# Computed substitutions in a minibinder against a bacterial DUF4440 domain-containing protein

Target, DUF4440 domain-containing protein (Bacteria): MKFVIAVLLVFSTTAYGSYTTDEAEIIALLEKESTSWRQGDLEAHAECWNIQPYSRILVSEVNGTVRDIPPQIMVSPPPGAAGQGGTFEHSDYRFSVVGDSAWVSHHEVATASDGDKTYSYEIRLLERFNNEWKLVGQSIHIYDYGWDEGLMMPD

Starting binder, the first parent: MRKFTPEEIEELRELFSRMIKYAGKALAERLRKVVNSDDPEDVEEYYDYLESMGGLFDLEGRPLIQ

Backbone model:
Amino acid sequence: MKFVIAVLLVFSTTAYGSYTTDEAEIIALLEKESTSWRQGDLEAHAECWNIQPYSRILVSEVNGTVRDIPPQIMVSPPPGAAGQGGTFEHSDYRFSVVGDSAWVSHHEVATASDGDKTYSYEIRLLERFNNEWKLVGQSIHIYDYGWDEGLMMPD
Amino acid sequence: MRKFTPEEIEELRELFSRMIKYAGKALAERLRKVVNSDDPEDVEEYYDYLESMGGLFDLEGRPLIQ
């Protein structure tokens, strides 16, 4: 009588970067937008946007304040509002793409030039114009500036 | 133009000082000039200018758009 030893299988290929064409184009647009703002490349940043009458940009701050940013800032900001440098990392993407309309949410860690960090989740609203994806709206939800421990539990 | 007490003027100078590290070069230079000005009206005028930009910075001087 022989034993059959089942070898445990393994492994998953991970699905990292397994995005549709539209999703990959949107990710590239978001990378360009966040890079160009930090570099102060206002022409490249403005190319990422197509401001519409319904465009809106909301920012929720940690203290509960909600700011309603004039969308025109994204294509014609005041001098020096952009270009602060630093880096960012986008992750945790979730997409809804239907025809020429999309929205995506993602996490961001923004690192200032001195190493200070800002943590947010964002919703980006997009439409395709002339076969190119453009941003038409944004919601930014800043939740921490150094979040290593979200909540303090008293003893 | 909103007027501030001397204590509020110093709080605004401190806020503008914190904003410098998050500002692009042109804005950072303007902020340094305002922070170093002895004239409180320079501070009040610049606060009004920043508010007219839709409040791109929070009360701690951090950018709302990054």

All structures and outcomes below are a model's in silico estimates of binding; none was measured.

## 1. Tyr46→Phe/Arg62→Phe

The first variant combined Tyr46→Phe in helix 3 of the binder with Arg62→Phe in its C-terminal loop, and together they were predicted to diminish binding greatly. The parent was kept. Binder Arg62 had rested against target Tyr145, whereas Tyr46 had no lasting contact with the target. The model could not place either new side chain dependably. Losing the positive charge at 62, near the acidic target residue Asp116, may have contributed, but the pair was not separated.

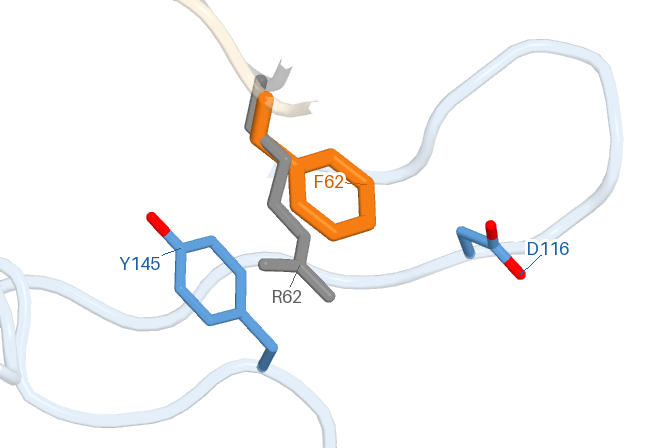
Close-up of Arg62→Phe laid onto the parent's pose, with the old side chain in gray, the new one in orange, and target Asp116 and Tyr145 in blue. Here and below, any dashes link polar atoms that lie close in one sampled model; the discussion ignores those that don't recur across predictions.

## 2. Leu27→Glu

Replacing Leu27, in helix 2 of the binder, with Glu was predicted to diminish binding sharply, so the parent stayed in place. Leu27 had lain against target Gly80, in a loop that also holds Pro79 and Ala81. With Glu, the model no longer found a reliable binding arrangement. A likely reason is that a negative charge is poorly suited to this largely nonpolar stretch of the target.

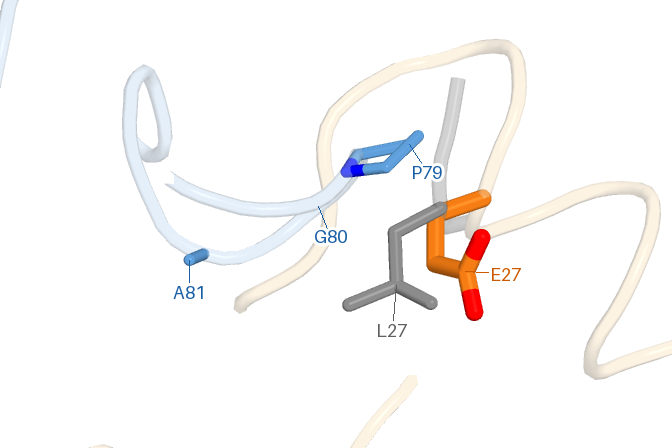
Close-up of Leu27→Glu with target Pro79, Gly80 and Ala81.

## 3. Met53→Trp/Arg62→Trp

This variant placed Trp at two binder positions, 53 in helix 3 and 62 in the C-terminal loop. Binding was predicted to drop steeply, and the parent was retained. Met53 had covered target Pro78, and Arg62 had lain along target Tyr145. Neither Trp was positioned with any certainty. Trp is much bulkier than Met and lacks the charge of Arg, so crowding and charge loss are both plausible causes; the test cannot apportion them.

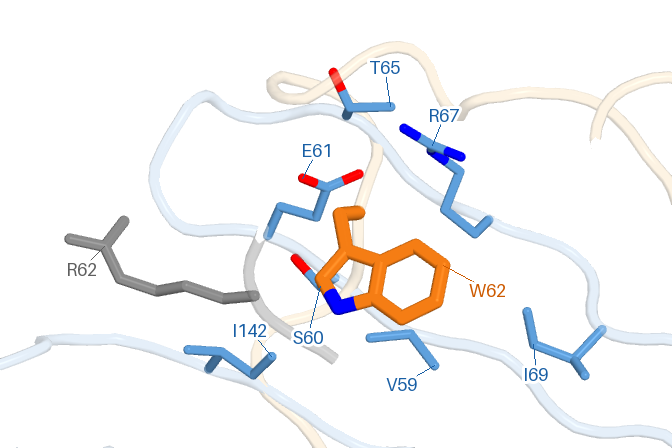
Close-up of Arg62→Trp laid onto the parent's pose, with target residues including Val59, Glu61, Arg67 and Ile69.

## 4. Phe57→Glu

The substitution of Phe57, in the loop after helix 3, by Glu was predicted to diminish binding severely. It was not carried forward. Phe57 had made only a glancing contact with target Arg67, and the model gave no trustworthy placement for Glu57. A negative charge near Arg67 might have been expected to help, so the interface contacts do not explain the loss. Phe57 may matter more to the binder's own packing than to the target.

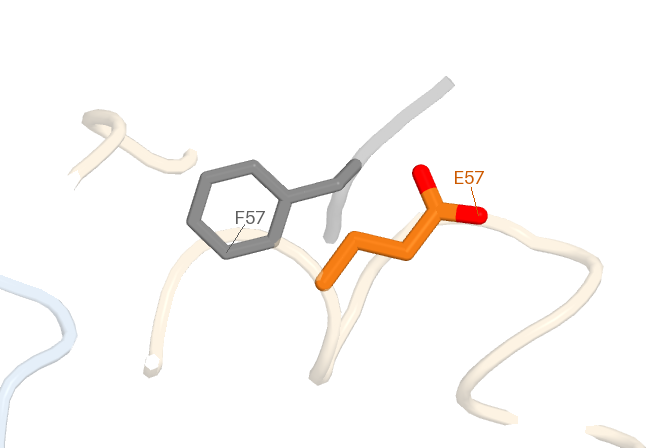
Close-up of Phe57→Glu, with no target residue close enough to be drawn.

## 5. Asp58→Trp/Arg62→Met

Two loop residues of the binder changed here, Asp58 to Trp and Arg62 to Met, and the variant was predicted to bind far more weakly than the parent, which remained. Asp58 had hydrogen-bonded to target Tyr145 while sitting near the like-charged Glu61; Arg62 had lain against the same Tyr145. The model could not settle either replacement. Both substitutions removed polar groups from a polar corner of the target, which may be the problem, though their separate effects are unknown.

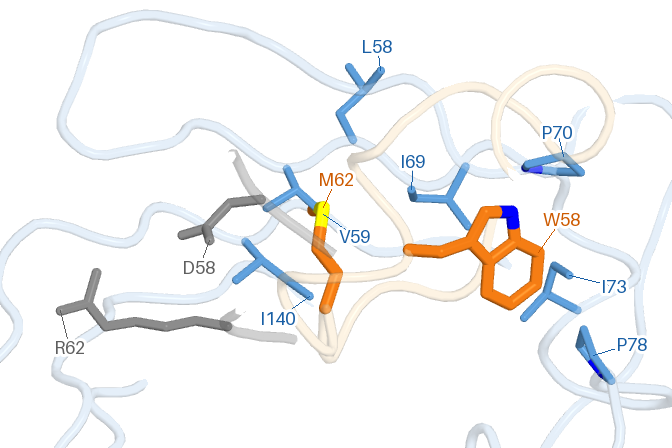
Close-up of Asp58→Trp and Arg62→Met laid onto the parent's pose, with target residues including Val59, Ile69, Ile73 and Pro78.

## 6. Leu27→Met

Exchanging Leu27 in helix 2 for Met was predicted to boost binding, and this variant became the new parent. Leu27 had touched target Gly80; Met27 covered both Gly80 and Ala81. The longer, flexible and still nonpolar side chain probably suits this loop. Other contacts shifted as well. Binder Glu51 gained a salt bridge with target Arg67 and Met53 reached Ile73, while Gly55 lost its backbone hydrogen bond to Arg67, Leu56 its contact with Ile73, and Asp58 its hydrogen bond to Tyr145.

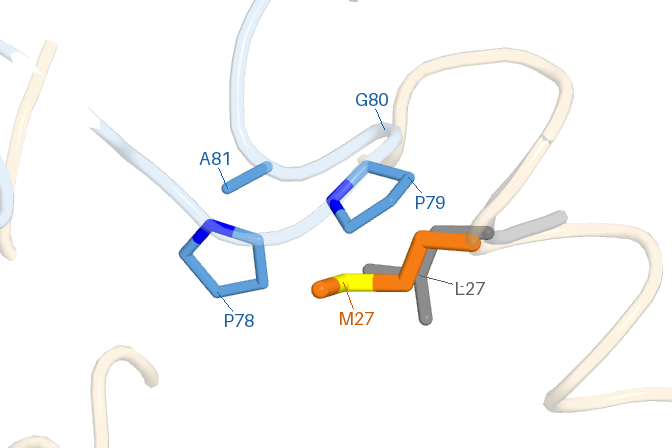
Close-up of Leu27→Met with target Pro78, Pro79, Gly80 and Ala81.

## 7. Leu59→Ile/Leu64→Met

In this variant, Leu59→Ile and Leu64→Met both fell in the binder's C-terminal loop. They were predicted to diminish binding strongly, leaving the parent unchanged. Leu64 had nestled against target Val59, Glu61 and Arg67, while Leu59 only grazed Glu61 and Asn63. No dependable position emerged for either new residue. All four side chains are nonpolar, so the size of the loss is surprising; a change of shape at 64 may have disturbed the fit, but the contacts do not settle it.

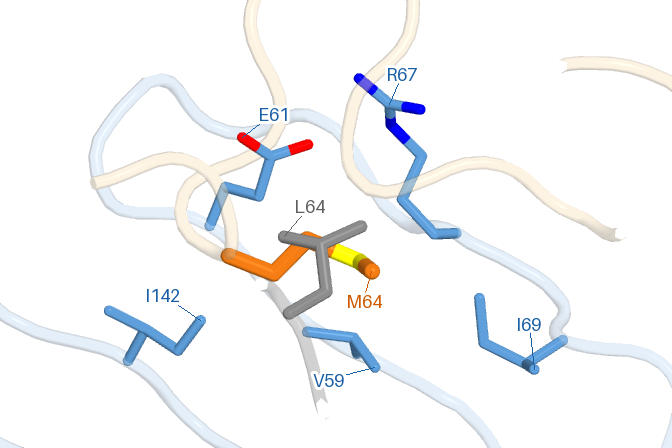
Close-up of Leu64→Met laid onto the parent's pose, with target residues including Val59, Glu61, Arg67 and Ile69.

## 8. Gln66→Leu

Converting Gln66, the last residue of the binder, to Leu was predicted to weaken binding drastically, and the parent was kept. The contact recorded for Gln66 was a backbone hydrogen bond to target Arg38, which does not directly depend on the side chain. The contacts therefore explain little. Leu lacks the polar amide of Gln, and that loss may have unsettled the chain end, for which the model offered no firm placement.

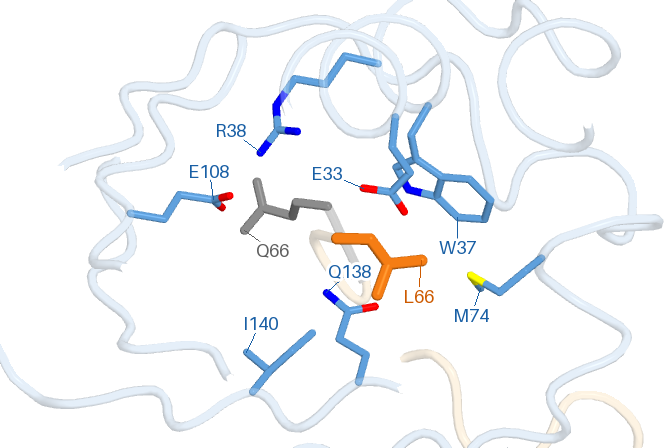
Close-up of Gln66→Leu with target residues including Trp37, Arg38, Met74 and Glu108.

## 9. Met27→Gln/Met53→Ile

Here Met27 in helix 2 became Gln and Met53 in helix 3 became Ile. The pair was predicted to diminish binding heavily, and the parent carried on. Met27 had covered target Gly80 and Ala81, and Met53 had covered Ile73 and Pro78. The model lost confidence in both positions. Gln brings polarity to a nonpolar contact, and Ile is shorter and stiffer than Met; either could have hurt, and no separate test tells them apart.

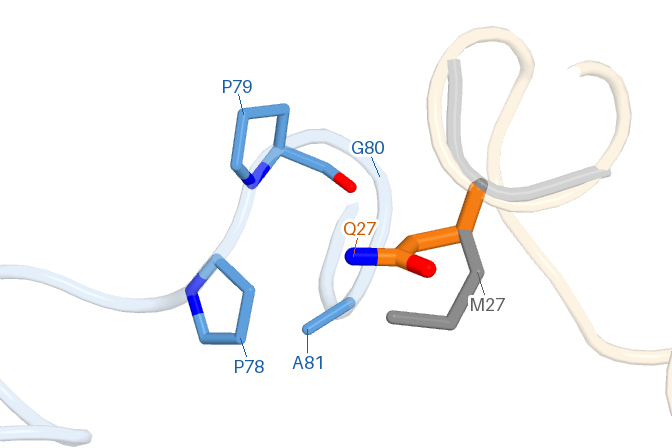
Close-up of Met27→Gln laid onto the parent's pose, with target Pro78, Pro79, Gly80 and Ala81.

## 10. Ala26→Glu

Changing Ala26, in helix 2, to Glu was predicted to boost binding, and the variant was adopted as parent. Both Ala26 and Glu26 rested on target Pro79, so the direct contact was essentially unchanged. Elsewhere, binder Gln66 gained a contact with target Ala110. These small differences do not clearly explain the gain. They do suggest that a charged side chain is tolerated at this position, next to the one where Leu27→Glu had failed.

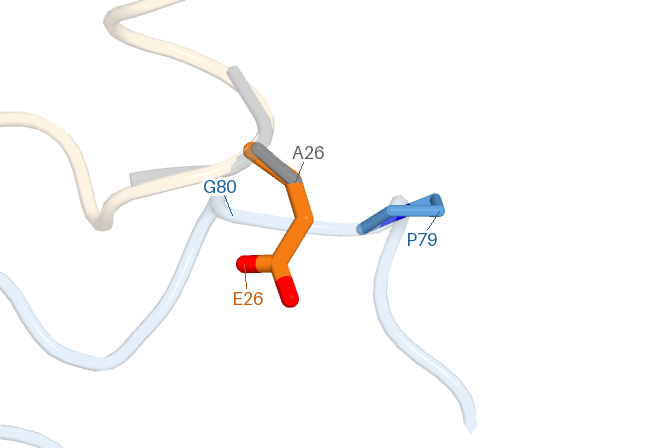
Close-up of Ala26→Glu with target Pro79 and Gly80.

## 11. Ser52→Gly/Arg62→Glu

Combining Ser52→Gly in helix 3 with Arg62→Glu in the C-terminal loop was predicted to reduce binding very substantially. The parent stood. Arg62 had by then formed a salt bridge with target Asp144 and lain against Thr118; Ser52 had only brushed Pro70. Neither replacement was placed credibly. Glu62 would put a negative charge near Asp144, so repulsion is a reasonable inference, although Gly52 may also have loosened the helix.

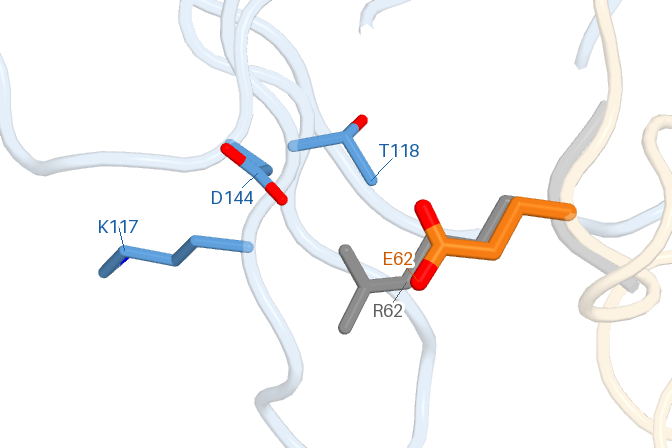
Close-up of Arg62→Glu with target Lys117, Thr118 and Asp144.

## 12. Asp58→Asn

The single substitution Asp58→Asn, in the loop after helix 3, was predicted to leave binding about level with the parent, which was therefore retained. Asp58 had lightly touched target Glu61, whereas the uncharged Asn58 hydrogen-bonded to it. Gly55 regained its backbone hydrogen bond to Arg67, Leu56 met Ile73 and Arg62 met Tyr145. In exchange, Lys21 lost its packing against Asp114, Met53 its contact with Ile73, and Gly54 its backbone hydrogen bond to Arg67. These losses may have offset the gains.

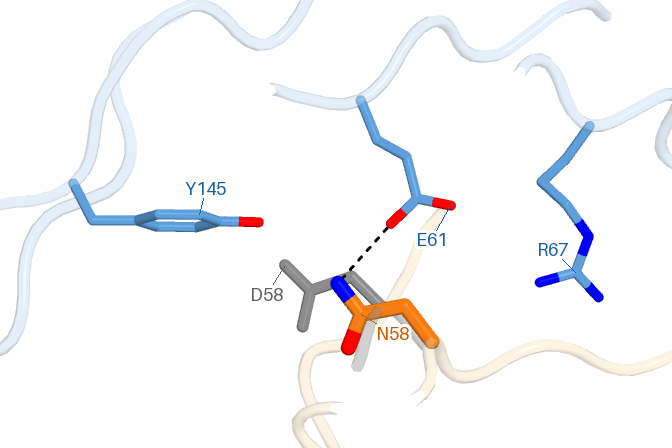
Close-up of Asp58→Asn with target Glu61, Arg67 and Tyr145.

## 13. Met53→Tyr/Leu59→Asp

This variant paired Met53→Tyr in helix 3 with Leu59→Asp in the C-terminal loop. It was predicted to boost binding and became the parent. Tyr53 kept the contacts of Met53 with target Ile73 and Pro78, and its aromatic ring may suit the proline. Asp59, like Leu59, stayed at the margin of Glu61 and Asn63. Leu56 gained Ile73, while Gly54 lost its backbone hydrogen bond to Arg67 and Gln66 its contact with Ala110. The two substitutions cannot be credited separately.

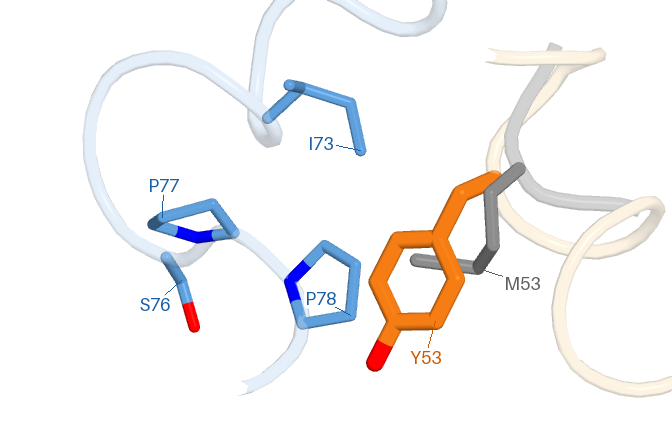
Close-up of Met53→Tyr with target Ile73, Ser76, Pro77 and Pro78.

## 14. Gly24→Leu/Pro63→Gly

With Gly24→Leu between helices 1 and 2 and Pro63→Gly in the C-terminal loop, binding was predicted to fall profoundly, and the parent was not replaced. Gly24 had shared a backbone-to-backbone hydrogen bond with target Gly80; Pro63 had no persistent target contact. The model could not anchor either new residue. A Leu side chain may crowd the close approach at Gly80, while Gly63 would make the loop more flexible, so responsibility remains open.

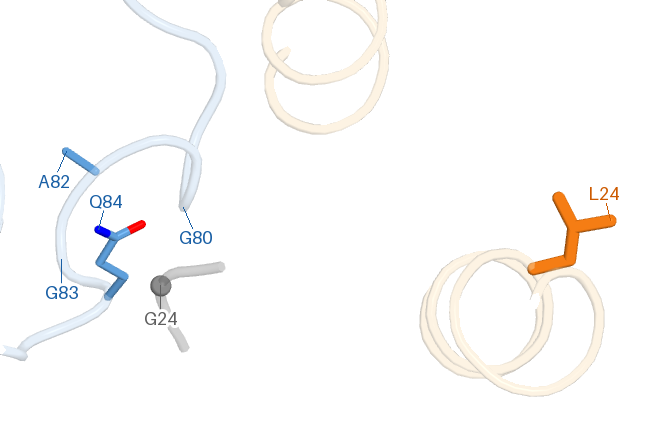
Close-up of Gly24→Leu laid onto the parent's pose, with target Gly80, Ala82, Gly83 and Gln84.

## 15. Arg30→Lys/Asp58→Asn

Asp58→Asn appeared again, now joined by Arg30→Lys in helix 2, and the pair was predicted to boost binding. It became the parent. Asp58 had faced target Glu61 with like charge; Asn58 hydrogen-bonded to it and lay against it, probably because the repulsion was gone. Position 30 had no lasting target contact before or after. Arg62 exchanged its salt bridge with Asp144 for one with Asp116 and met Tyr145, Leu64 gained Ile69, and Tyr22 lost Ala112. How much Lys30 contributed is unknown.

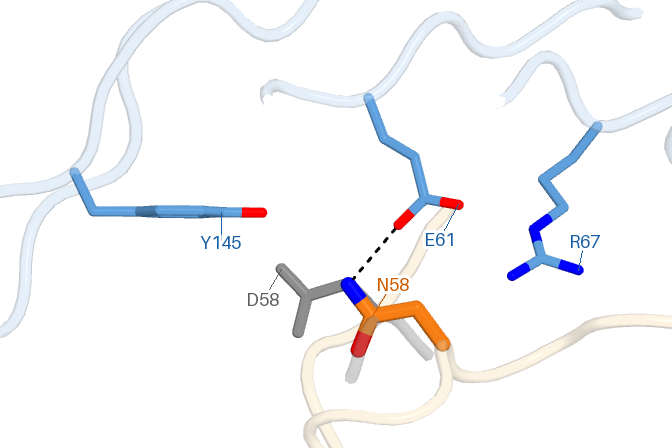
Close-up of Asp58→Asn with target Glu61, Arg67 and Tyr145.

## 16. Glu26→Lys/Ile65→Arg

Glu26→Lys in helix 2 and Ile65→Arg near the binder's C-terminus were tested together and were predicted to diminish binding dramatically. The parent held its place. Ile65 had filled a nonpolar site formed by target Trp37, Ile69 and Met74, and Glu26 had rested on Pro79. No convincing placement was found for either substitution. Arg65 would bring a large charged group into that greasy site, a probable cause, but Lys26 was never tested alone.

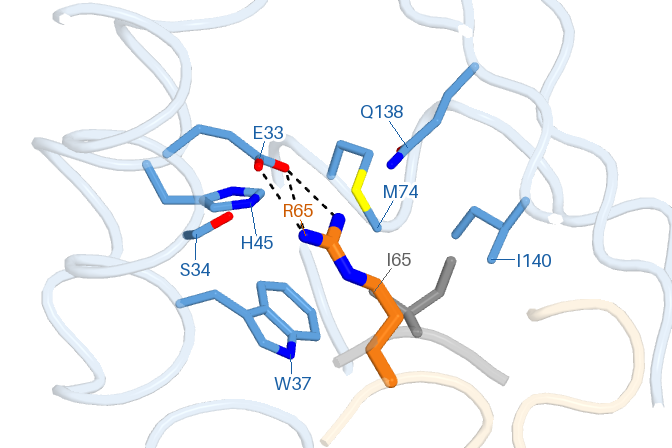
Close-up of Ile65→Arg with target residues including Trp37, His45, Met74 and Ile140.

## 17. Asn58→His

Replacing Asn58 with His was predicted to diminish binding by a wide margin, so Asn58 remained in the parent. Asn58 had hydrogen-bonded to target Glu61 and lain against it. His58 lost both interactions and merely skimmed Arg67, while Tyr22 gained a contact with Ala112. The larger ring probably fits less well beside Glu61, and the distant gain did not compensate.

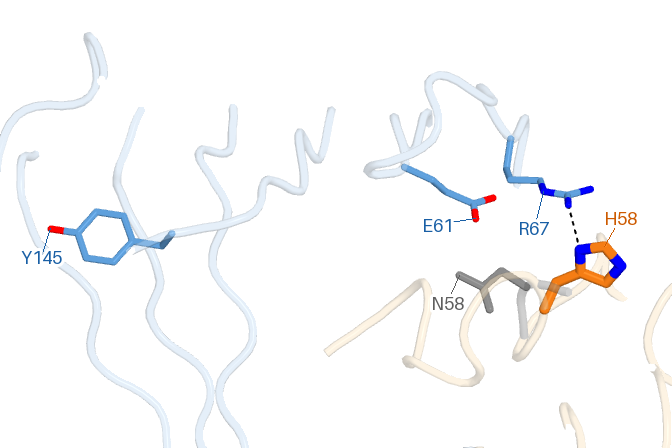
Close-up of Asn58→His with target Glu61, Arg67 and Tyr145.

## 18. Asn58→Glu

Glu in place of Asn58 was predicted to diminish binding markedly, far below the parent, which was kept. The hydrogen bond and close contact between Asn58 and target Glu61 gave way to an arrangement the model could not define. Two negative charges would now face each other, and Glu is also longer than Asn, so repulsion is the likeliest explanation.

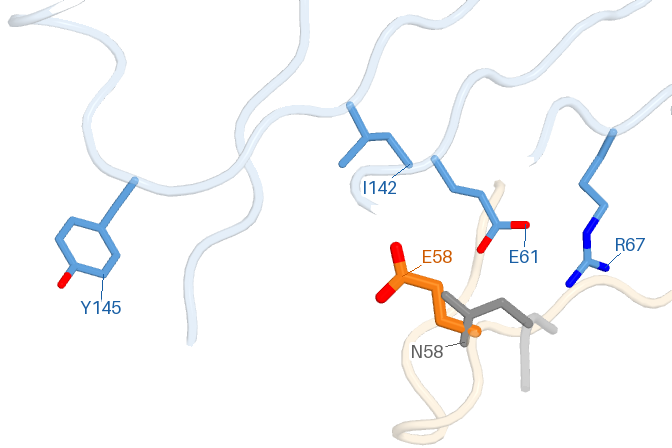
Close-up of Asn58→Glu with target Glu61, Arg67, Ile142 and Tyr145.

## 19. Leu64→Tyr

Putting Tyr in place of Leu64, in the C-terminal loop, was predicted to make no real difference to binding, and the parent was retained. Tyr64 kept the contacts of Leu64 with target Val59, Glu61, Arg67 and Ile69 and added a hydrogen bond to Glu61. Gly54 and Gly55 gained backbone hydrogen bonds to Arg67, and Leu56 met Ile69. Why these additions brought no predicted benefit is not evident from the contacts.

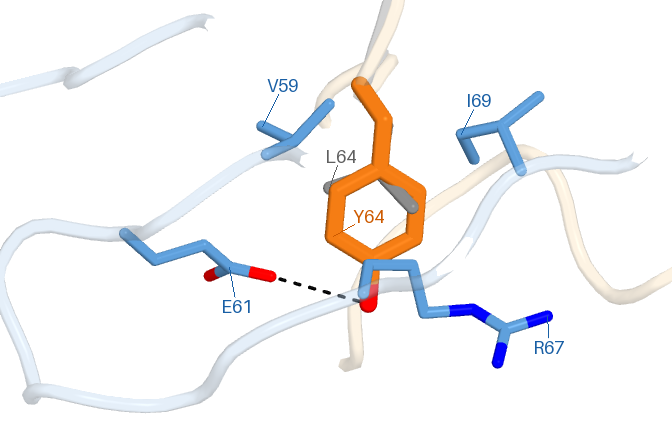
Close-up of Leu64→Tyr with target Val59, Glu61, Arg67 and Ile69.

## Overall best design

The best design was the Arg30→Lys/Asp58→Asn variant, which also carried Ala26→Glu, Leu27→Met, Met53→Tyr and Leu59→Asp. It was predicted to bind far better than the starting binder.

Final binder: MRKFTPEEIEELRELFSRMIKYAGKEMAEKLRKVVNSDDPEDVEEYYDYLESYGGLFNDEGRPLIQ

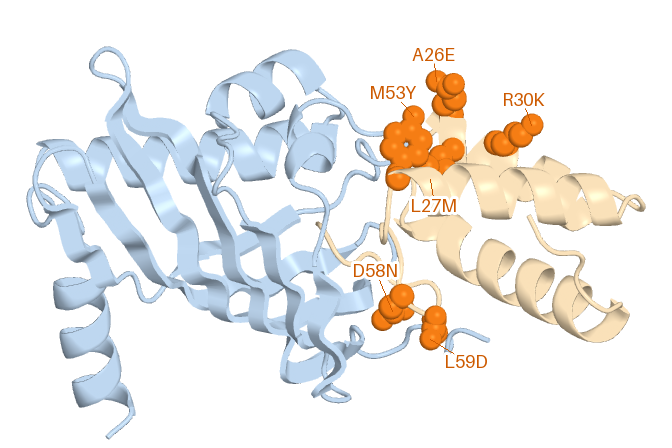
The whole final complex, with the target in pale blue, the binder in pale orange, and the side chains that differ from the start as orange spheres.

## What this target wants from a binder

The predictions favored a nonpolar surface against the target loop from Pro78 to Ala81. At binder position 27, flexible Met surpassed Leu, while Glu failed alone and Gln failed alongside another change. Position 53 favored a side chain that covers Ile73 and Pro78: Tyr did well and Trp or Ile poorly, but always in combination. Gly24 is best left small where it meets Gly80, although Leu was tested only with a second substitution. Glu26 was favored over Ala, for reasons the contacts do not show.

Beside target Glu61, position 58 called for a compact, uncharged polar residue. Asn was neutral in one parent and part of a gain in another, whereas His and Glu each failed alone. Position 62 appeared to need Arg, which can pair with acidic residues such as Asp116; Phe, Trp, Met and Glu all failed there, each with a partner substitution. Lys21, never varied, made a similar salt bridge with Asp114.

In the C-terminal loop, Leu64 and Ile65 supplied nonpolar contacts. Tyr was tolerated at 64, and Arg at 65 was part of a failure. Gln66 was favored over Leu, and Phe57 over Glu despite its scant contact with the target. The main things to avoid were negative charge near Glu61 or in the Gly80 loop, and loss of positive charge at position 62.